# Side-chain swaps in a nanobody against an ERCC4 domain-containing protein

The target is an ERCC4 domain-containing protein, or possibly one domain of it.

Target: MKLAKYKACICEGSAEEAIMDVLIDNHLLIFEREEMLEEQVIRCREGKKFEEKYLRKGFMDKISVIRVLDSRRENFKISKAYENKVDVINVITAPEIEMLIIYNEGKYDDFKKSKLKPSDYCKRNHKMKEVKTYSFVKKYFSNPAILMDAIKKYYEMSRIPKGEYTLLDLINYNNS

Starting nanobody (VHH): EVQLVESGGGLVQAGGSLRLSCVASGITISNHVMAWYRQPPGNERDWVATIKGSKSYYADSVKGRFTVSRDNAKNTLYLQMNSLEPEDTATYYCWDLRNIIWGQGTLVTVSS

A model of the two together, with the target as the first chain:
Amino acid sequence: MKLAKYKACICEGSAEEAIMDVLIDNHLLIFEREEMLEEQVIRCREGKKFEEKYLRKGFMDKISVIRVLDSRRENFKISKAYENKVDVINVITAPEIEMLIIYNEGKYDDFKKSKLKPSDYCKRNHKMKEVKTYSFVKKYFSNPAILMDAIKKYYEMSRIPKGEYTLLDLINYNNS
Amino acid sequence: EVQLVESGGGLVQAGGSLRLSCVASGITISNHVMAWYRQPPGNERDWVATIKGSKSYYADSVKGRFTVSRDNAKNTLYLQMNSLEPEDTATYYCWDLRNIIWGQGTLVTVSS
């Protein structure tokens, strides 16, 4: 994966933001926090608002907009005036972030038998009901080996549509 | 069998120095992203330093005092720890990103 000099990391929710913060703070990504706009994960779901805040007036370098999504349905349109300055890259965590935790708890087979959605499965399990919160995810994945194992398993299990990536593609995993 | 084995821990007085070693076997670590973590008594495992390509990164609490390095000929990761403080007391662990493995740890005790 080739990225521009500057990155705009955009997360859809608090769980994804926590995961990205764990990865960047442990230096596991193929880029560093200093390369990110505002040196932080950005909450910006619309391309037009992104243009207004970051692309108007004088930004000279190309930006890789990395959208970290638990859903693949949202559009992020950049106007034609800025097409040359922005690459939009969609990175799919898992179909649902809950799958990382379900796997790590050894509950995948039980989850499959339940035929529930990951979110519904987690709501039925008292230990997992806060799985979408920043603080829960940040603490749960504070050990980088646990997070990395979960990300690898997601990549191995997932079918990724053409032009989309997983978290493993952002991680310095096979490039070391 | 892939293994990481730490050594070089021990008792040292505040202001002193130690050099930790992490010898890898079953893999060649010359281009791996590798890190040192530490676990103070009764606390969680905290990040200390990472070596990534030609760059090294450090936690704020150790920056300027600790240096991570690698000797490719010996397949060994090092942590040079200078100006040690009692707060540096912990079990130090070596970690390899590519294989997602930990060493067994080496205890460092810094006395006042």
């Amino acid at each position: 994966m080739k990225l521009a000099k500057y990155k705009a990391c955009i997360c859809e929710g608090s769980a994804e933001e926590a995961i990205m913060d764990v990865l960047i703070d442990n230096h596991l990504l193929i880029f560093e926090r200093e390369e990110m706009l505002e040196e932080q994960v950005i909450r910006c779901r619309e391309g037009k608002k992104f243009e207004e805040k970051y692309l108007r007036k004088g930004f000279m370098d190309k930006i890789s907009v990395i959208r970290v999504l638990d859903s693949r349905r949202e559009n992020f349109k950049i106007s034609k005036a800025y097409e040359n300055k922005v690459d939009v890259i969609n990175v799919i965590t898992a179909p649902e972030i809950e799958m990382l935790i379900i796997y790590n708890e050894g509950k995948y087979d039980d989850f499959k038998k339940s035929k529930l959605k990951p979110s519904d499965y987690c709501k039925r399990n008292h230990k997992m009901k806060e799985v979408k919160t920043y603080s829960f995810v940040k603490k749960y994945f504070s050990n980088p080996a646990i997070l990395m194992d979960a990300i690898k398993k997601y990549y191995e299990m997932s079918r990724i549509p053409k032009g989309e990536y997983t978290l493993l593609d952002l991680i310095n995993y096979n490039n070391s | 069998e892939v293994q990481l084995v730490e050594s070089g821990g021990g008792l040292v007085q505040a202001g002193g120095s130690l050099r930790l070693s992490c010898v890898a076997s079953g893999i060649t670590i010359s281009n791996h992203v590798m890190a040192w973590y530490r676990q103070p008594p009764g606390n969680e495992r905290d990040w200390v330093a990472t070596i990534k390509g030609s760059k090294s990164y450090y936690a704020d609490s150790v920056k300027g005092r600790f240096t991570v390095s690698r000797d490719n000929a010996k397949n060994t990761l090092y942590l040079q720890m200078n100006s040690l403080e009692p707060e540096d007391t912990a079990t130090y662990y070596c970690w390899d990103l590519r294989n997602i493995i930990w060493g067994q740890g080496t205890l460092v005790t810094v006395s006042s």

All structures and binding changes here come from computation, not laboratory measurement. Numbering is sequential along each chain, not by an antibody scheme.

The site joins target stretches around H27, M148 and N172. Initially, the binder's CDR2 meets target H27, L29 and E32, its CDR1 touches target N172, and its CDR3 covers a nonpolar patch of target L28, P144, A145 and M148. Each mutant is compared with the parent, the best design so far.

## Mutant 1: N31D+K52E

What effect does N31D+K52E have on binding?

Prediction: Unfavourable; binding suffers greatly, and the parent stays.

Binder K52 forms a salt bridge with target E32, hydrogen-bonds to the backbone of target H27 and L29, and rests against target N172. Binder N31 has no stable contact. The mutant cannot be placed reliably. Glutamate would probably repel E32 and cannot donate those hydrogen bonds, though N31D may contribute too.

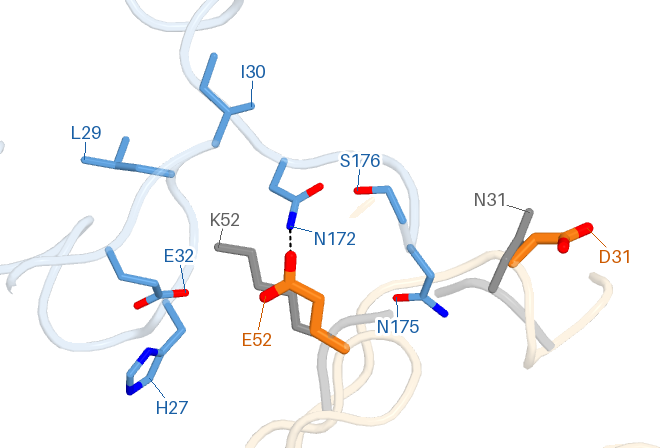
K52E+N31D near target H27, L29, E32 and N172, with old side chains gray, new ones orange and target residues blue. Throughout, dashed lines are the polar contacts of just the one model drawn; the text goes by what most predictions agree on, which may be fewer bonds.

## Mutant 2: W95Y+R98Y

Does W95Y+R98Y improve or worsen binding?

Prediction: It worsens binding sharply, and both swaps are dropped.

Binder W95 lies across target L28, P144, A145 and M148, while binder R98 only grazes target Y173 and N174. No dependable complex emerges for the mutant. A smaller, more polar tyrosine may cover the patch less well than tryptophan, but the swaps' effects cannot be separated.

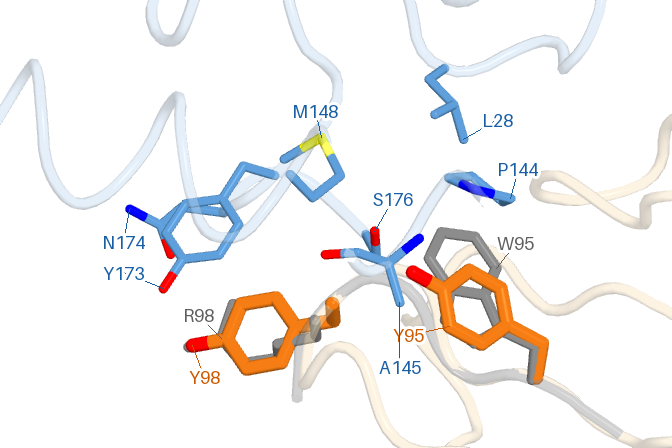
W95Y+R98Y laid onto the parent's pose, near target L28, P144, M148 and Y173.

## Mutant 3: N31T+V33R

Is N31T+V33R positive, negative or null for affinity?

Prediction: Strongly negative, most likely; the parent stays.

Binder V33 sits against target N172, whereas binder N31 has no regular partner. The mutant's placement is uncertain. A long, charged arginine plausibly crowds the space that valine fits, although N31T may share the blame.

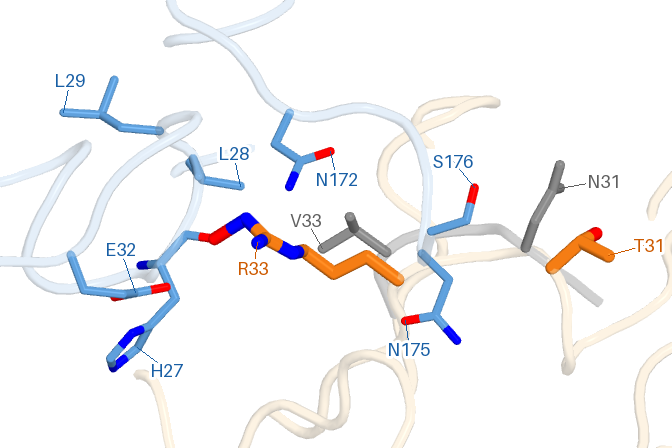
V33R+N31T near target H27, N172 and N175.

## Mutant 4: N99S

Does N99S hurt binding?

Prediction: No, it helps greatly, and this mutant becomes the parent.

Neither asparagine nor serine at this CDR3 position touches the target consistently, so its contacts do not explain the gain. Serine might help the loop present the nearby binder residues L97 and I100, but that is conjecture.

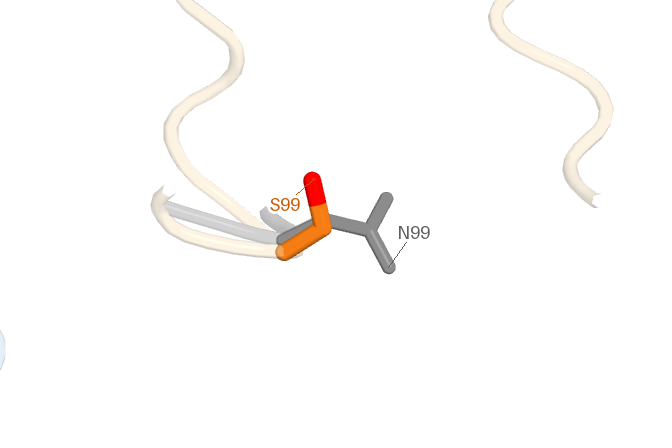
N99S, with no target residue close enough to be drawn.

## Mutant 5: Y57H+L97W

What is the call on Y57H+L97W: keep, cut or indifferent?

Prediction: Cut; binding is much weaker.

Binder Y57 leans on target H27 and E32 and hydrogen-bonds to the latter. Binder L97 nestles among target L28, M148 and I171. The mutant has no trustworthy arrangement to inspect. Histidine may fall short of E32, tryptophan may overfill the leucine's space, or both.

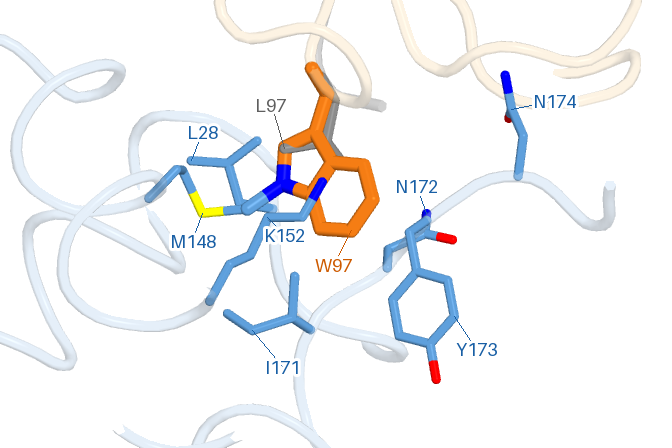
L97W near target L28, M148 and I171.

## Mutant 6: N31Y+W95V

How does N31Y+W95V compare with the parent in affinity?

Prediction: It falls far short and is set aside.

Binder N31 only brushes target N175, while binder W95 spans the nonpolar patch. The new contacts cannot be modelled with confidence. Valine is hydrophobic but offers far less surface than tryptophan, so lost coverage is a reasonable guess. The bulky tyrosine at binder position 31 could also interfere.

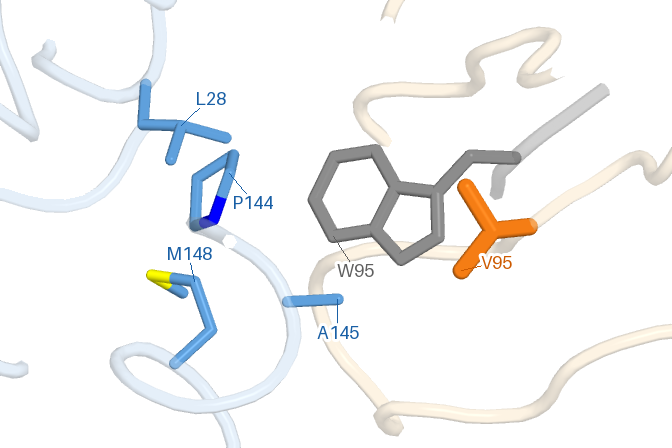
W95V near target L28, P144, A145 and M148.

## Mutant 7: N31D+K52P

How does N31D+K52P affect binding?

Prediction: Unfavourably; binding suffers, and the parent stays.

Binder P52 makes a backbone hydrogen bond to target N175 but gives up lysine's bonds to target H27, L29 and E32. Binder Y57 also loses its hydrogen bond to E32, and binder D31 merely skims target Y173, N174 and N175. The lost polar network probably matters most. Mutant 1, which shares N31D, falls further against its own parent, consistent with an added cost for negative charge at binder position 52.

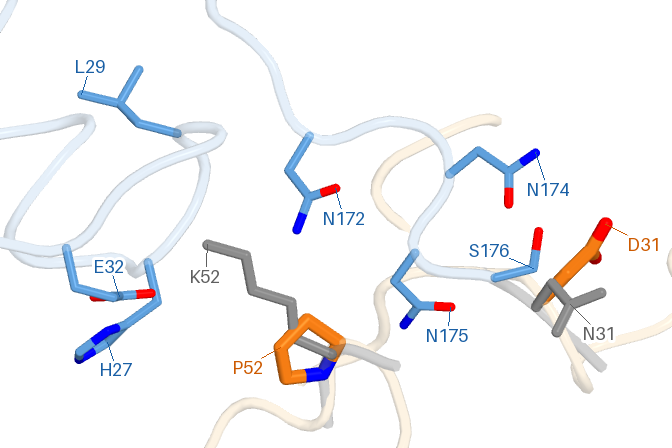
K52P+N31D near target H27, L29, E32 and N175.

## Mutant 8: V33I+L97H

Is binding better or worse with V33I+L97H?

Prediction: Much worse; neither swap is kept.

In the parent, binder V33 meets target N172, and binder L97 meets target L28, M148 and I171. Where the mutant sits is unresolved. Histidine puts a polar ring among hydrophobic groups and isoleucine adds bulk beside N172; either could spoil the fit.

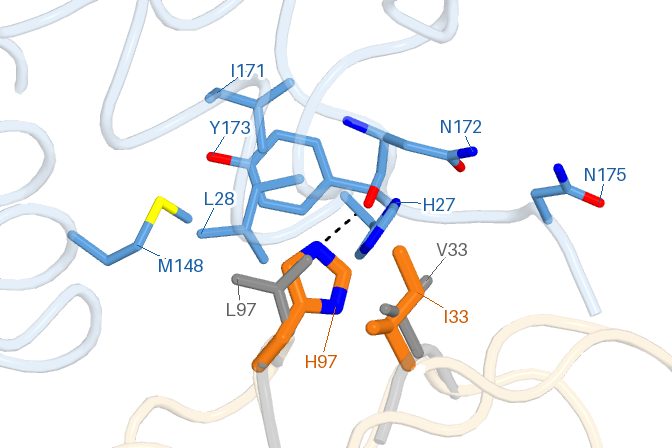
L97H+V33I near target L28, M148, I171 and N172.

## Mutant 9: I100M

Does I100M rate as positive, negative or null for affinity?

Prediction: Null, most likely, so the parent keeps isoleucine.

Binder I100 touches target A145, M148 and K152. Methionine retains only M148, and binder W95 loses its own contact with that residue. The flat outcome suggests that this part of the patch tolerates some rearrangement around a similarly sized hydrophobic side chain.

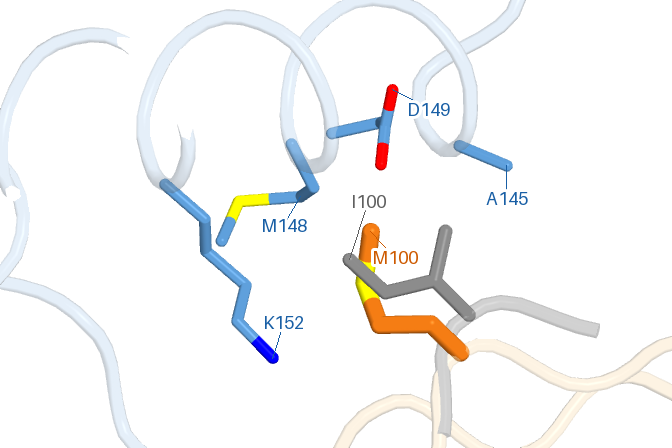
I100M near target A145, M148, D149 and K152.

## Mutant 10: V33N

Does V33N harm binding?

Prediction: Yes, it hurts badly, and valine stays.

Binder V33 simply rests against target N172. Asparagine hydrogen-bonds to that residue's side chain and backbone, and its own backbone pairs with that of target Y173. Binder S30 also gains a backbone hydrogen bond to target N175. These additions do not explain the loss. Perhaps they fail to repay the cost of stripping water from a polar amide: more hydrogen bonds need not mean tighter predicted binding.

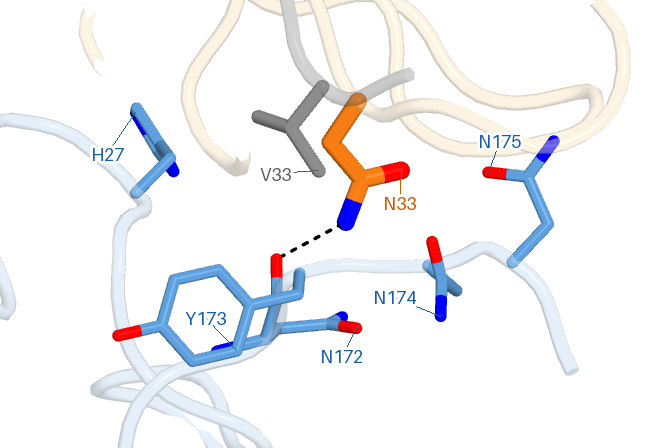
V33N near target N172, Y173 and N175.

## Mutant 11: Y57L+R98L

Keep, cut or indifferent: which suits Y57L+R98L?

Prediction: Cut; binding worsens greatly.

Binder L57 still touches target H27 but lacks tyrosine's packing and hydrogen bond with target E32. Binder position 98 trades a hydrogen bond to target N174 for contact with target Y173. Both leucines remove polar interactions, and either could account for the decline.

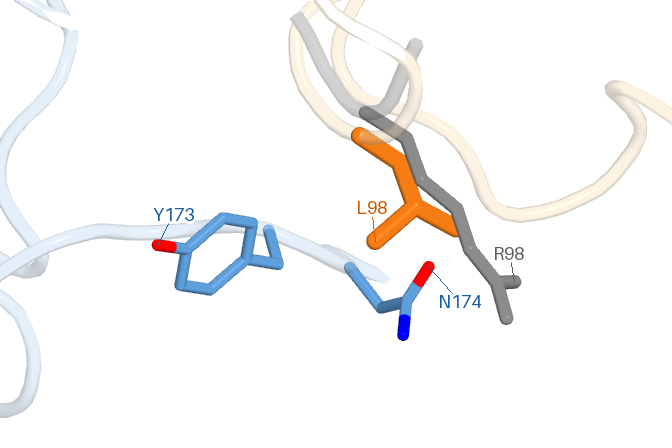
R98L near target Y173 and N174.

## Mutant 12: K52N

How does the affinity of K52N compare with the parent's?

Prediction: It falls far below, so lysine stays.

Binder N52 hydrogen-bonds to target N172, and binder R98 gains a bond to the backbone of target Y173. Gone are the salt bridge to target E32 and the bonds to the backbone of target H27 and L29. This lone swap isolates position 52 and suggests that lysine's reach and positive charge matter, since glutamate, proline and asparagine all lack that combination.

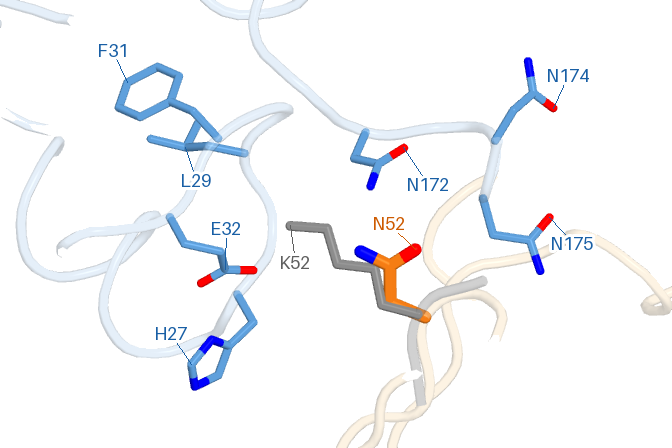
K52N near target H27, L29, E32 and N172.

## Mutant 13: Y57H+L97M

What does Y57H+L97M do to binding?

Prediction: The effect is very unfavourable, and the parent stays.

Binder Y57 engages target H27 and E32, and binder L97 engages target L28, M148 and I171. The mutant's geometry is too uncertain to compare. Methionine is a milder replacement than the tryptophan of mutant 5, which casts suspicion on the shared Y57H. That swap is never tested alone, however, and position 97 may prefer leucine's branched shape.

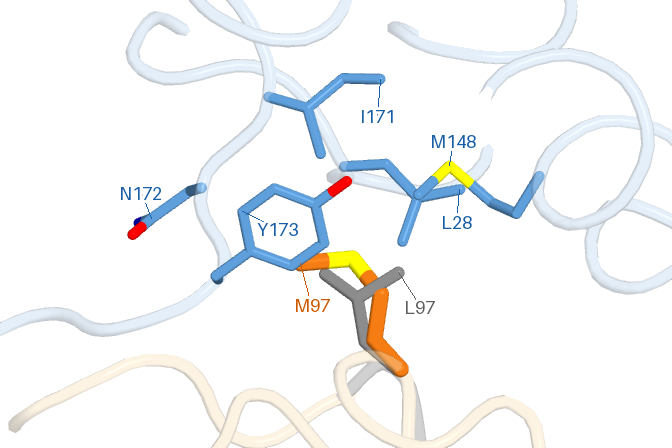
L97M near target L28, M148 and I171.

## Mutant 14: H32N+G53I

Does H32N+G53I strengthen or weaken binding?

Prediction: It strengthens binding, and this mutant becomes the parent.

Binder H32 has no lasting contact, and binder G53 only grazes target N175. Both replacements lightly touch target N174, too faintly to explain the gain. Isoleucine might stiffen CDR2 beside binder K52 or add surface facing the target's tail, but neither swap can take sole credit.

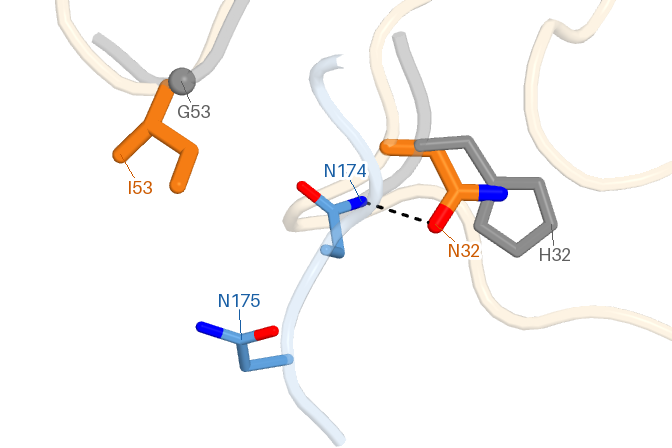
G53I+H32N near target N174 and N175.

## Mutant 15: N32H+R98K

Does N32H+R98K hurt binding?

Prediction: No, it helps, and both swaps are kept.

Restoring binder H32 removes a faint contact with target N174. In this parent, binder R98 only skims target K152, Y173 and N174, whereas K98 lies against Y173 and hydrogen-bonds to target S176. Lysine's slimmer charged tip may suit the target's tail, though the reversion could contribute.

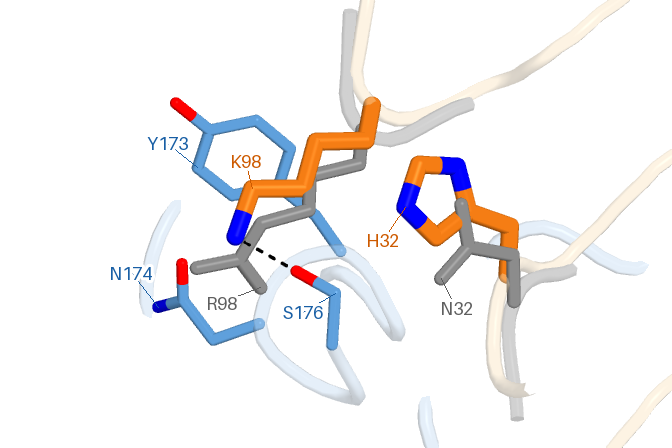
R98K+N32H near target Y173, N174 and S176.

## The resulting design: G53I+R98K+N99S

Mutant 15 is the best overall, with a confidently modelled interface and far better predicted binding than the start. Binder position 32 is back to histidine, and binder I53 now rests against target N175.

Final nanobody: EVQLVESGGGLVQAGGSLRLSCVASGITISNHVMAWYRQPPGNERDWVATIKISKSYYADSVKGRFTVSRDNAKNTLYLQMNSLEPEDTATYYCWDLKSIIWGQGTLVTVSS

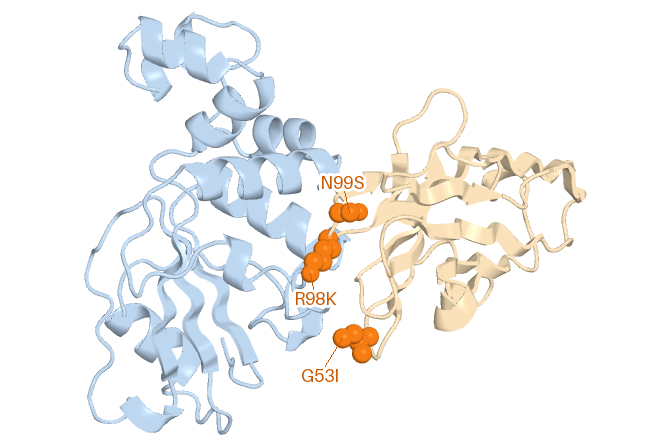
The whole final complex, target pale blue and binder pale orange, with the side chains changed by G53I+R98K+N99S as orange spheres.

## What this target wants from a binder

The predictions favor hydrophobic cover over target L28, P144, A145, M148 and I171. The binder supplies a broad tryptophan at 95, leucine at 97, and isoleucine or methionine at 100. Its framework residues Y37, W47 and W102 add contacts nearby but are untested.

Beside that patch, they favor lysine at binder position 52, reaching target E32 and the backbone of target H27 and L29, and a small, nonpolar valine at binder position 33 against target N172. Binder Y57 lies against target H27 and E32, though its hydrogen bond is absent from the final model. Support for binder Y57, W95 and L97 comes only from paired swaps.

The predicted gains arise around this core: serine at binder position 99 and, with less certain individual credit, isoleucine at 53 and lysine at 98. The predictions argue against removing the positive charge at binder position 52, making 33 polar or bulky, shrinking the aromatics at 57 and 95, or replacing leucine at 97.